The target was a TNase-like domain-containing protein from an unclassified Synechococcus, and the sequence shown may be a single domain of it. Its site for the antibody Fv studied here spanned helices and neighbouring loops, offering both nonpolar side chains and exposed backbone.

Target sequence: MLIAALASVLIASCYDGDTCTTSAGEKIRLACINTPEMRGKRADPVPAKAARDYLWSLVVGRQVSLRRITRDRYSRTVGELFLNGSNVQQQMVASGHAAIYWKYAHQCPWTR

Starting Fv: VH: QVQLQESGPGLVKPSETLSLTCTVSGFSISENQLHWVRQAPGKGLEWLGVIEQGRRTEYNTPFTSRLTISVDTSKNQFSLKLSSVTAADTAVYYCARETFGFLDHWGQGTLVTVSS VL: EIVLTQSPDFQSVTPKEKVTITCRASQSVLPDLHWYQQKPDQSPKLLIKHASALMSGIPSRFSGSGSGTDFTLTINSLEAEDAATYYCQQSFNLPRTFGQGTKLEIK

Backbone model:
């Protein structure tokens, strides 16, 4: 862990409640949380769309701070987004659209 | 079947601590968000706080200094303590389970009266 | 904190009439606006989640709509058993907040 450097990125779109794409084409998987799936055999499209729409309203079209943690097997950046000093992942949990993904909660100090 | 049931004393003296327990069944506290909501007689609903996944608590601003929500996973219970009560704390107290932001299951409620 | 203001506070209604209850939020909360019905001496009952999704077992005469800050609960052809107090609730942020309530009575 441990590089505390933050980058500023512009969020262009969000696919679901935990995955967005920057204007530069970087795919961001929001760290330490899970949201309902849009597609696949475990899909739950009504709450999945609600979670995406919530995240979209928070971050799309805005410069956000990104803390890069690692990359996953799908070539997404696993990271945390911050908007005006607020942790976006924490807001997703507070609204009920996400739950903490405890397997990876160690990556995010606010979960402790 | 998802069930929630409040229990505790119906009468509390001013300045003392109101203490209630919610016993749950049909789901795990450690995987859910559980809330306390109250309703003074003839008044509307007031959100008090939440315990998220049995670990994290958030309290409504007026109650941050007086309210504690805690859990006993071995008994499938979570509890509310409200210190330094006054007559203004007289209300029906509900526990409720959240799903995706909405409160889809509620206990039956328990009236707590604060009186000398 | 997000303030929810319901209108009207109280309404006396003839059976079979259409009833409209509004909820205005102090900031955008879509889709995180939910409606509850509470009958005397009962717990609140969730009617509509996420502005417009009717809960299972709720009669189709109930519907919800709205976006952003302005939300509406509609009862098409009021039944006697619909006499109750109705609350909106937002989950966009913590703290969770409720509207002050709308009491419906039968004339």
């Amino acid at each position: 862990m441990l590089i505390a450097a933050l980058a500023s990125v512009l969020i262009a779109s969000c696919y679901d409640g935990d995955t967005c794409t920057t204007s530069a084409g970087e795919k961001i998987r929001l760290a330490c949380i899970n949201t309902p799936e849009m597609r696949g055999k475990r899909a739950d499209p009504v709450p999945a769309k609600a979670a995406r729409d919530y995240l979209w309203s928070l971050v799309v079209g805005r410069q956000v701070s990104l803390r890069r943690i690692t990359r996953d097997r799908y070539s997404r950046t696993v990271g945390e987004l911050f908007l005006n000093g607020s942790n976006v992942q924490q807001q997703m949990v507070a609204s009920g659209h996400a739950a903490i993904y405890w397997k990876y909660a160690h990556q995010c100090p606010w979960t402790r | 079947q998802v069930q929630l049931q409040e229990s505790g004393p119906g009468l509390v003296k001013p300045s003392e601590t109101l203490s209630l327990t919610c016993t749950v069944s049909g789901f795990s506290i450690s995987e859910n968000q559980l809330h306390w909501v109250r309703q003074a007689p003839g008044k509307g609903l007031e959100w008090l706080g939440v315990i998220e996944q049995g670990r994290r608590t958030e309290y409504n601003t007026p109650f941050t200094s007086r309210l504690t929500i805690s859990v006993d996973t071995s008994k499938n219970q979570f509890s509310l303590k409200l210190s330094s009560v006054t007559a203004a704390d007289t209300a029906v107290y509900y526990c409720a389970r959240e799903t995706f932001g909405f409160l889809d299951h509620w206990g039956q409620g328990t009236l707590v009266t604060v009186s000398s | 904190e997000i303030v929810l203001t319901q209108s009207p506070d109280f309404q006396s209604v003839t059976p079979k009439e259409k009833v409209t209850i509004t909820c205005r939020a102090s900031q955008s909360v879509l889709p995180d606006l939910h409606w509850y019905q509470q009958k005397p001496d009962q717990s609140p009952k969730l009617l509509i989640k996420h502005a417009s999704a009717l809960m299972s077992g709720i009669p189709s005469r109930f519907s919800g709509s709205g976006s952003g800050t302005d939300f509406t609960l509609t009862i098409n052809s009021l039944e006697a058993e619909d006499a109750a107090t109705y609350y909106c609730q937002q989950s966009f942020n913590l703290p969770r907040t409720f509207g002050q309530g709308t009491k419906l009575e039968i004339k």

All structures and binding effects below were computed rather than measured, however believable they may look. Binder residues are marked HC (heavy chain) or LC (light chain) and numbered sequentially along each chain, not by an antibody scheme; unmarked residues are the target's. Each round mutated the template, meaning the best design so far.

## Round 1

HC Q53L, HC F100L and LC R96S were applied to the starting Fv. HC Gln53 and LC Arg96 had hydrogen-bonded to the backbones of Ile100 and Ala94, respectively, while HC Phe100 lay against Pro36 and Pro47. The modelled interaction got much weaker, and no reliable pose emerged. Leucine's side chain cannot hydrogen-bond and serine lacks arginine's reach, so lost polar anchors may have contributed.

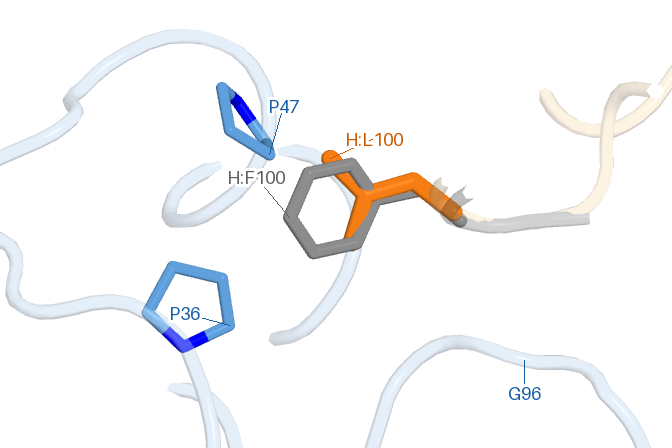
HC F100L laid onto the template's pose near target Pro36, Pro47 and Gly96, with the old side chain gray, the new one orange and target residues blue. Throughout, dashed lines are the polar contacts of just the one model drawn; only those that persist from model to model count as bonds in the text.

## Round 2

HC T99R and LC M55E changed residues without lasting target contacts, and HC G101S replaced a glycine that grazed Ser95 and Gly96. By the model, this variant was more likely to bind, and it became the template.

HC Arg99 formed a salt bridge with Asp44. HC Ser101 hydrogen-bonded to the Ser95 backbone and settled against Gly96, bonding to it backbone to backbone. LC Glu55 stayed out of contact. Charge pairing and a closer fit to the target's backbone probably helped, though no mutation was tested alone.

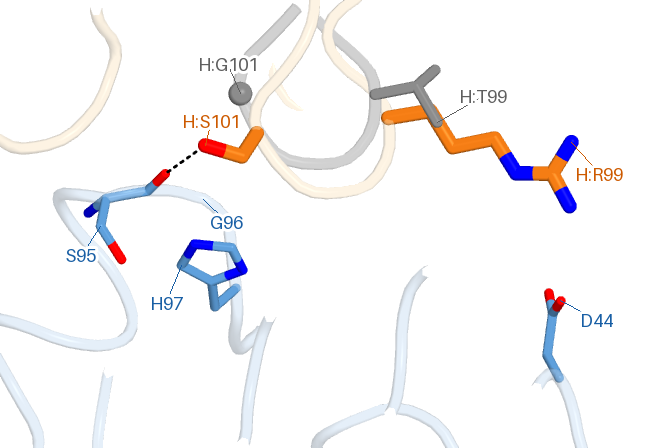
HC G101S and HC T99R with target Asp44, Ser95, Gly96 and His97.

## Round 3

Next came HC Q53Y, HC R56S and LC F92Y. HC Gln53 had touched Ala99 and bonded to the Ile100 backbone, HC Arg56 had bonded to the Trp110 backbone, and LC Phe92 had held Tyr54 through packing and its own backbone. Binding became far less likely in the model, which could not place the variant with confidence. Disrupted hydrogen bonds were one possible cause.

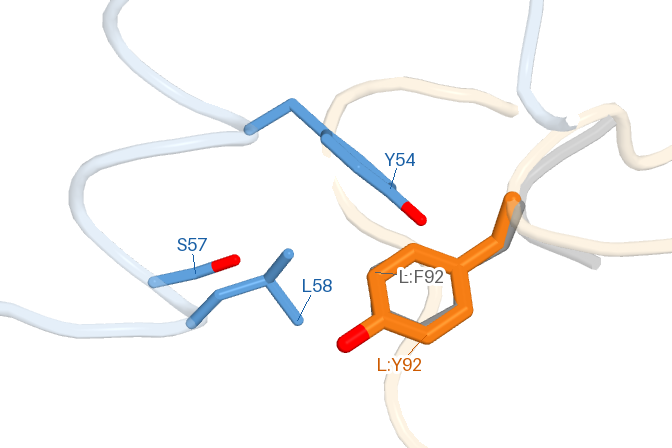
LC F92Y overlaid on the template's pose, beside target Tyr54, Ser57 and Leu58.

## Round 4

HC Q53G, HC S101G and LC L94F altered the residues that met Ala99 and Ile100, Ser95 and Gly96, and Ala94, respectively. The modelled interaction weakened sharply, leaving no trustworthy pose. Glycine offers no side chain for hydrogen bonding and may also have loosened both HC loops.

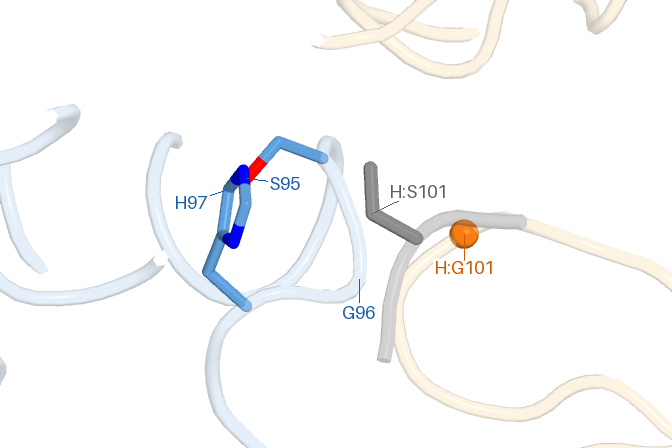
HC S101G with target Ser95, Gly96 and His97.

## Round 5

HC S30T and HC F102Y added a methyl and a hydroxyl to residues that had no persistent target contact. The modelled interaction got stronger, and both mutations entered the template. The HC Thr30 backbone now hydrogen-bonded to Trp102, and HC Arg56 reached Gln90, while HC Tyr102 remained off the target. Since the new bond used the backbone, a shift in loop position was a plausible explanation.

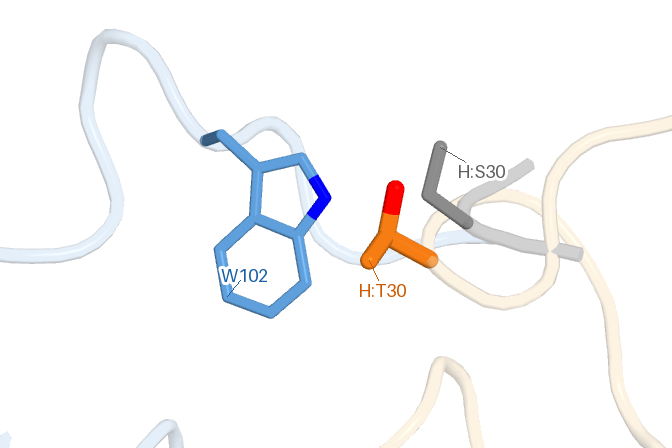
HC S30T beside target Trp102.

## Round 6

LC P31I replaced a proline resting on Ala50 and Tyr54, and LC D32A an aspartate that touched and hydrogen-bonded to His97. The model rated the pair much less likely to bind and gave no dependable pose. Alanine's inability to keep that bond may have mattered, although this round did not separate the mutations.

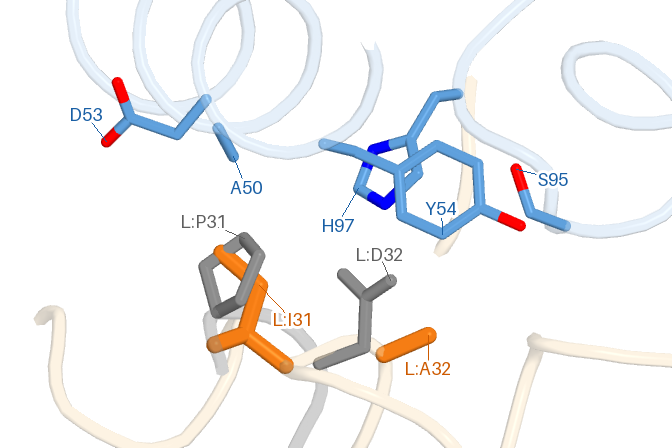
LC P31I and LC D32A with target Ala50, Tyr54 and His97.

## Round 7

HC T30F was paired with LC S91L. The HC Thr30 backbone had bonded to Trp102, and LC Ser91 had only brushed Ser95. A much weaker modelled interaction followed, with the binder's placement uncertain. Leucine may have crowded a tight spot, but the contacts did not establish a cause.

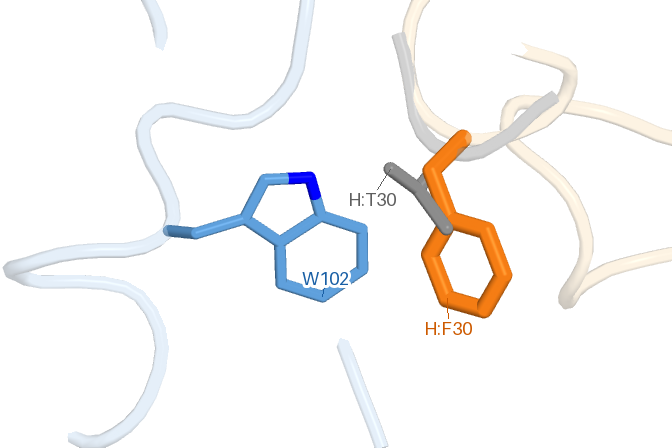
HC T30F next to target Trp102.

## Round 8

This round combined HC Q33I, LC F92Y and LC R96T. HC Gln33 had skimmed Val93 and Ala98, LC Phe92 had engaged Tyr54, and LC Arg96 had lain against Ser95 while bonding to the Ala94 backbone. By the model, the variant was far less likely to bind, and its pose was unresolved. Threonine was probably too short to replace arginine's hydrogen bond, one of several possible costs.

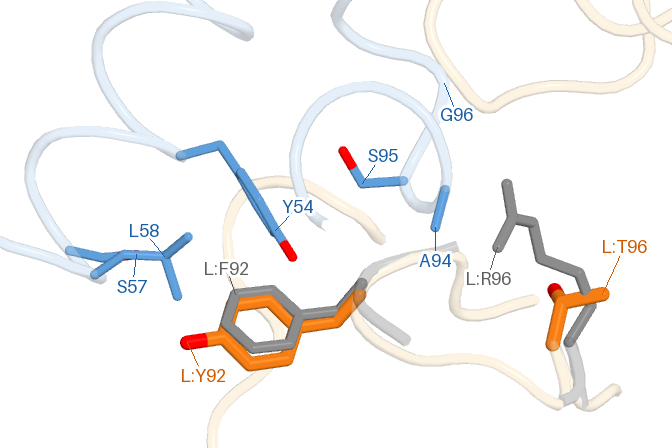
LC F92Y and LC R96T laid onto the template's pose, with target Tyr54, Ala94 and Ser95.

## Round 9

HC E31W and HC E98T replaced glutamates in faint contact, the former with Trp102 and the latter with Ser95 and Gly96. LC P31R replaced the proline on Ala50 and Tyr54. The modelled interaction was essentially unchanged, so the template stayed.

HC Trp31 leaned on Tyr101 and Trp102, whereas HC Thr98 and LC Arg31 made no lasting contact. New aromatic packing may have offset the packing lost elsewhere.

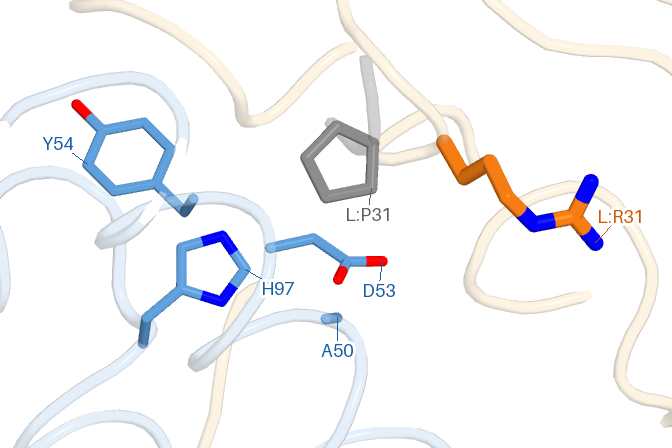
LC P31R with target Ala50, Asp53, Tyr54 and His97.

## Round 10

HC R55Y, HC F100G and LC F92Y came together. HC Arg55 had lain along Trp102 and bonded to the Thr111 backbone, HC Phe100 had covered Pro36 and Pro47, and LC Phe92 had met Tyr54. The modelled interaction became far weaker, without a credible pose. Among other effects, glycine presumably left the prolines uncovered.

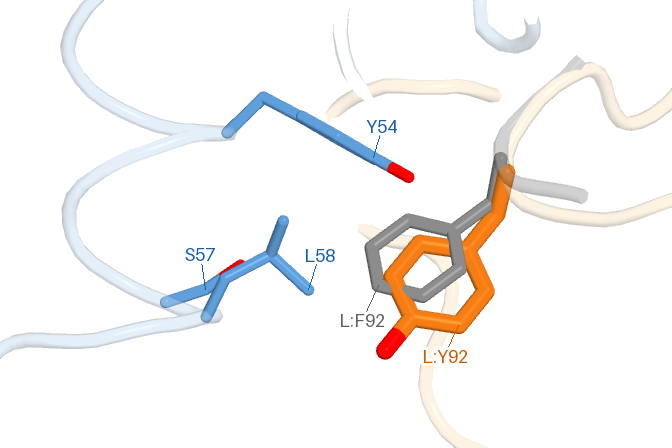
LC F92Y superimposed on the template's pose, near target Tyr54, Ser57 and Leu58.

## Round 11

HC F100L and LC F92M exchanged the rings on the proline pair and on Tyr54 for nonaromatic, hydrophobic side chains. The model found binding much less likely and settled on no clear pose. This suggested that shape mattered beyond hydrophobicity at one or both positions, since flat rings sit well against proline and tyrosine.

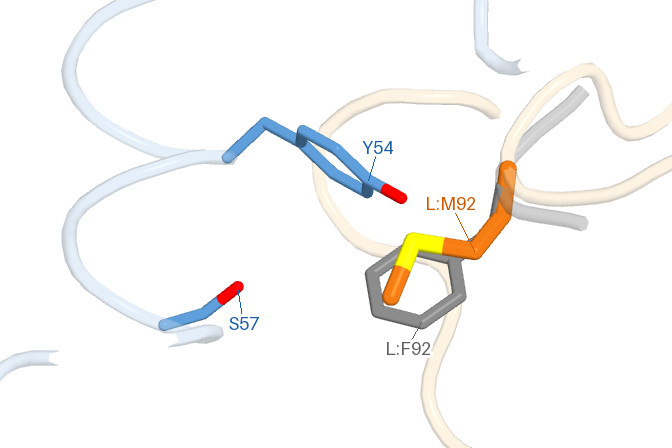
LC F92M with target Tyr54 and Ser57.

## Round 12

HC R55I changed the arginine contacting Trp102 and Thr111, and LC A53K an alanine just within reach of Val46. The result was a far weaker modelled interaction with no reliable geometry. Isoleucine may have lost arginine's favorable contact with the tryptophan ring, or lysine may have fitted poorly beside valine.

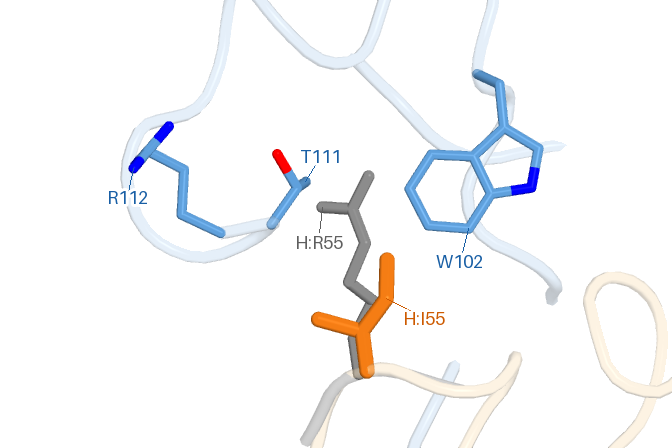
HC R55I laid onto the template's pose, with target Trp102, Thr111 and Arg112.

## Round 13

HC Q53Y was combined with LC N93A. HC Gln53 had touched Ala99, Ile100 and Trp102 and bonded to the Ile100 backbone; LC Asn93 had no regular partner. By the model, binding was far less likely.

HC Tyr53 kept that packing and added Val93, but bonded to the Ala98 backbone instead, while HC Ser101 lost contact with His97. LC Ala93 stayed clear of the target. The original hydrogen bond may have been worth more than extra packing, though an indirect LC effect remained possible.

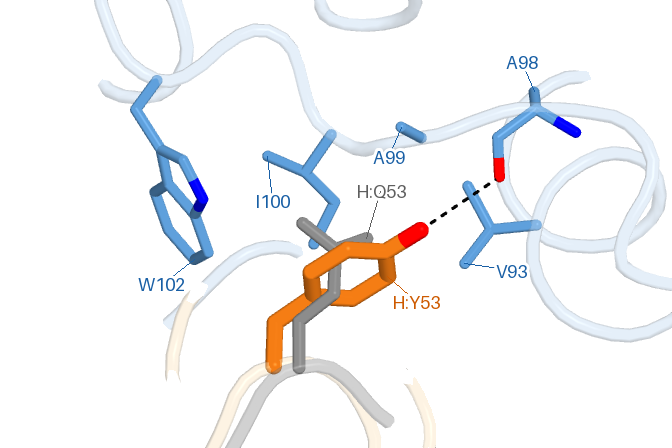
HC Q53Y among target Val93, Ala98, Ala99, Ile100 and Trp102.

## Round 14

HC F100M replaced the ring on Pro36 and Pro47, and LC F92E the ring on Tyr54. The modelled interaction weakened greatly, and no convincing pose was found. A flexible chain and a charged group were probably poor substitutes for rigid, nonpolar surfaces.

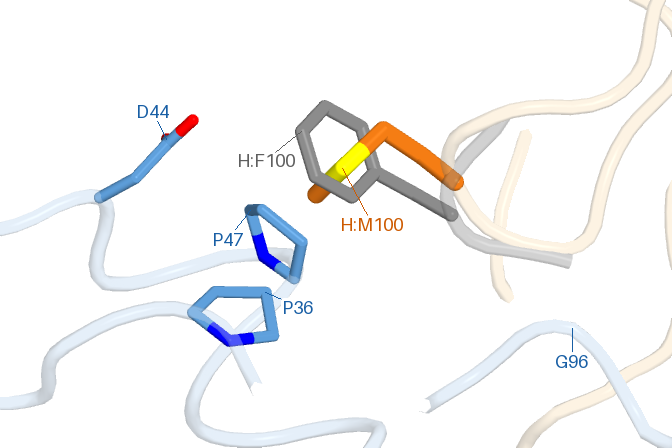
HC F100M overlaid on the template's pose, near target Pro36, Asp44 and Pro47.

## Round 15

The mutations were HC E52Y, HC E98G and LC P31I. HC Glu52 had lightly touched Val93 and Ala94, HC Glu98 had grazed Ser95 and Gly96, and LC Pro31 had rested on Ala50 and Tyr54. The variant was less likely to bind, by the model.

HC Tyr52 pressed against Val93 and Ala94 and bonded to the latter's backbone, LC Ile31 met Ala50, and HC Gly98 had no stable contact. However, HC Ser101 lost its hydrogen bonds to Ser95 and Gly96, which may have outweighed the gains.

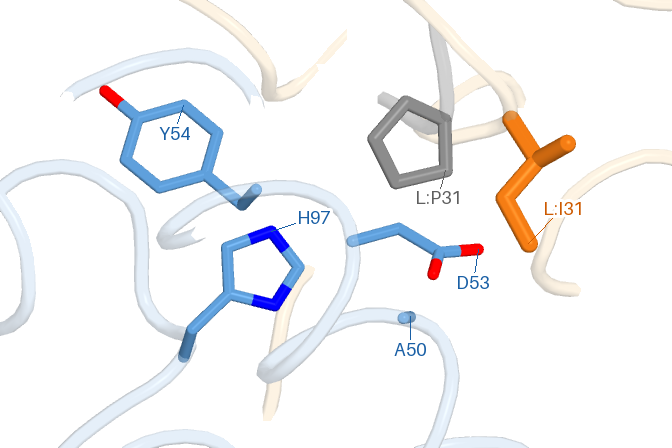
LC P31I with target Ala50, Asp53, Tyr54 and His97.

## Round 16

HC T30N, HC E31I and LC F92I followed. HC Thr30 had bonded through its backbone to Trp102, which HC Glu31 only brushed, and LC Phe92 had held Tyr54. The modelled interaction got much weaker. Neither new HC residue kept contact, and LC Ile92 touched Tyr54 without the backbone hydrogen bond. Losing anchors on both chains was a likely reason.

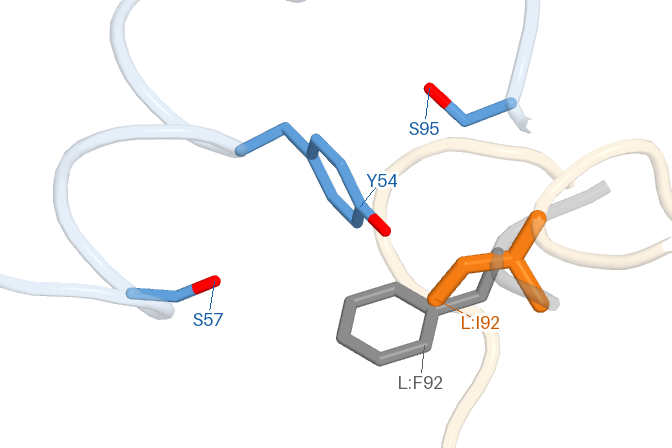
LC F92I beside target Tyr54, Ser57 and Ser95.

## Round 17

HC F100Y added a hydroxyl to the ring on Pro36 and Pro47, while LC L94D replaced a leucine against Ala94. The model made this variant far less likely to bind and left its pose in doubt. Both mutations brought polar groups to nonpolar contacts, where shedding water may have been costly.

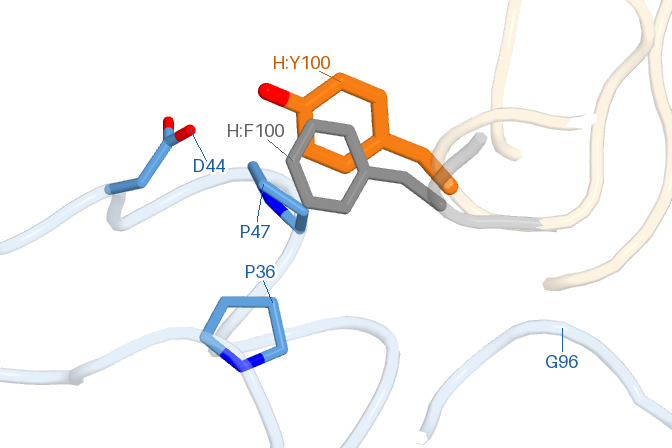
HC F100Y laid onto the template's pose, with target Pro36, Asp44 and Pro47.

## Round 18

HC T30Y changed the residue whose backbone bonded to Trp102, and LC P31I the proline on Ala50 and Tyr54. The modelled interaction grew stronger, and both were kept.

HC Tyr30 retained the backbone bond, and LC Ile31 touched Ala50. LC His50 gained packing with Val46 and Pro47, as did LC Ala53 with Val46, although some packing on His97 and Trp102 disappeared. Better LC seating on that helix may have helped, but similar contacts had not been enough in round 15.

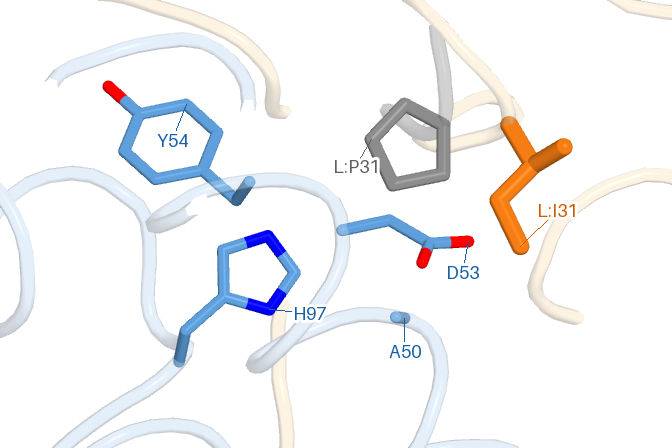
LC P31I near target Ala50, Asp53, Tyr54 and His97.

## The resulting design

The round 18 variant was the best overall, carrying HC S30Y, HC T99R, HC G101S, HC F102Y, LC P31I and LC M55E. By the model, it was far more likely to bind than the starting Fv, with moderate confidence in its predicted interface.

Final Fv: VH: QVQLQESGPGLVKPSETLSLTCTVSGFSIYENQLHWVRQAPGKGLEWLGVIEQGRRTEYNTPFTSRLTISVDTSKNQFSLKLSSVTAADTAVYYCARERFSYLDHWGQGTLVTVSS VL: EIVLTQSPDFQSVTPKEKVTITCRASQSVLIDLHWYQQKPDQSPKLLIKHASALESGIPSRFSGSGSGTDFTLTINSLEAEDAATYYCQQSFNLPRTFGQGTKLEIK

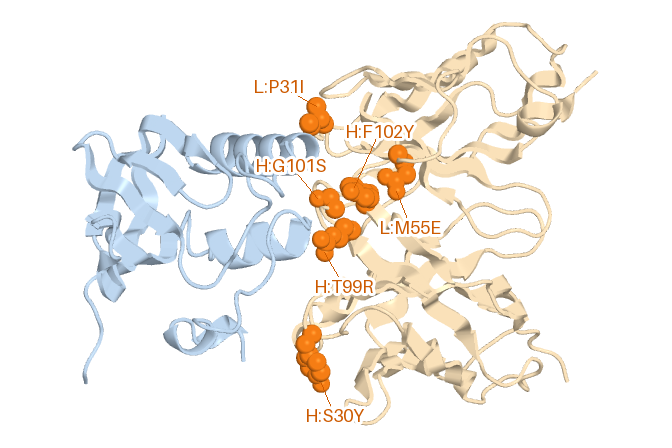
The whole final complex, with the target pale blue, the binder pale orange and side chains that differ from the start as orange spheres.

## What the target wanted

The predictions favored aromatic packing, with HC Phe100 on Pro36 and Pro47 and LC Phe92 on Tyr54. They also favored polar side chains that reached exposed backbone: HC Gln53 to Ile100, HC Ser101 to Ser95, and LC Arg96 to Ala94. Around these, HC Arg55 lay on Trp102, LC Asp32 bonded to His97, and LC Ile31, LC His50 and LC Ala53 covered the helix from Val46 to Ala50. HC Arg99 was retained, but its salt bridge was not among the final contacts.

Because mutations came in groups, these preferences remained inferences. The predictions disfavored variants that replaced either phenylalanine, even with tyrosine, removed the polar anchors, or put charge beside Val46 or Ala94. They favored adding packing at the edges only while the central hydrogen bonds stayed intact.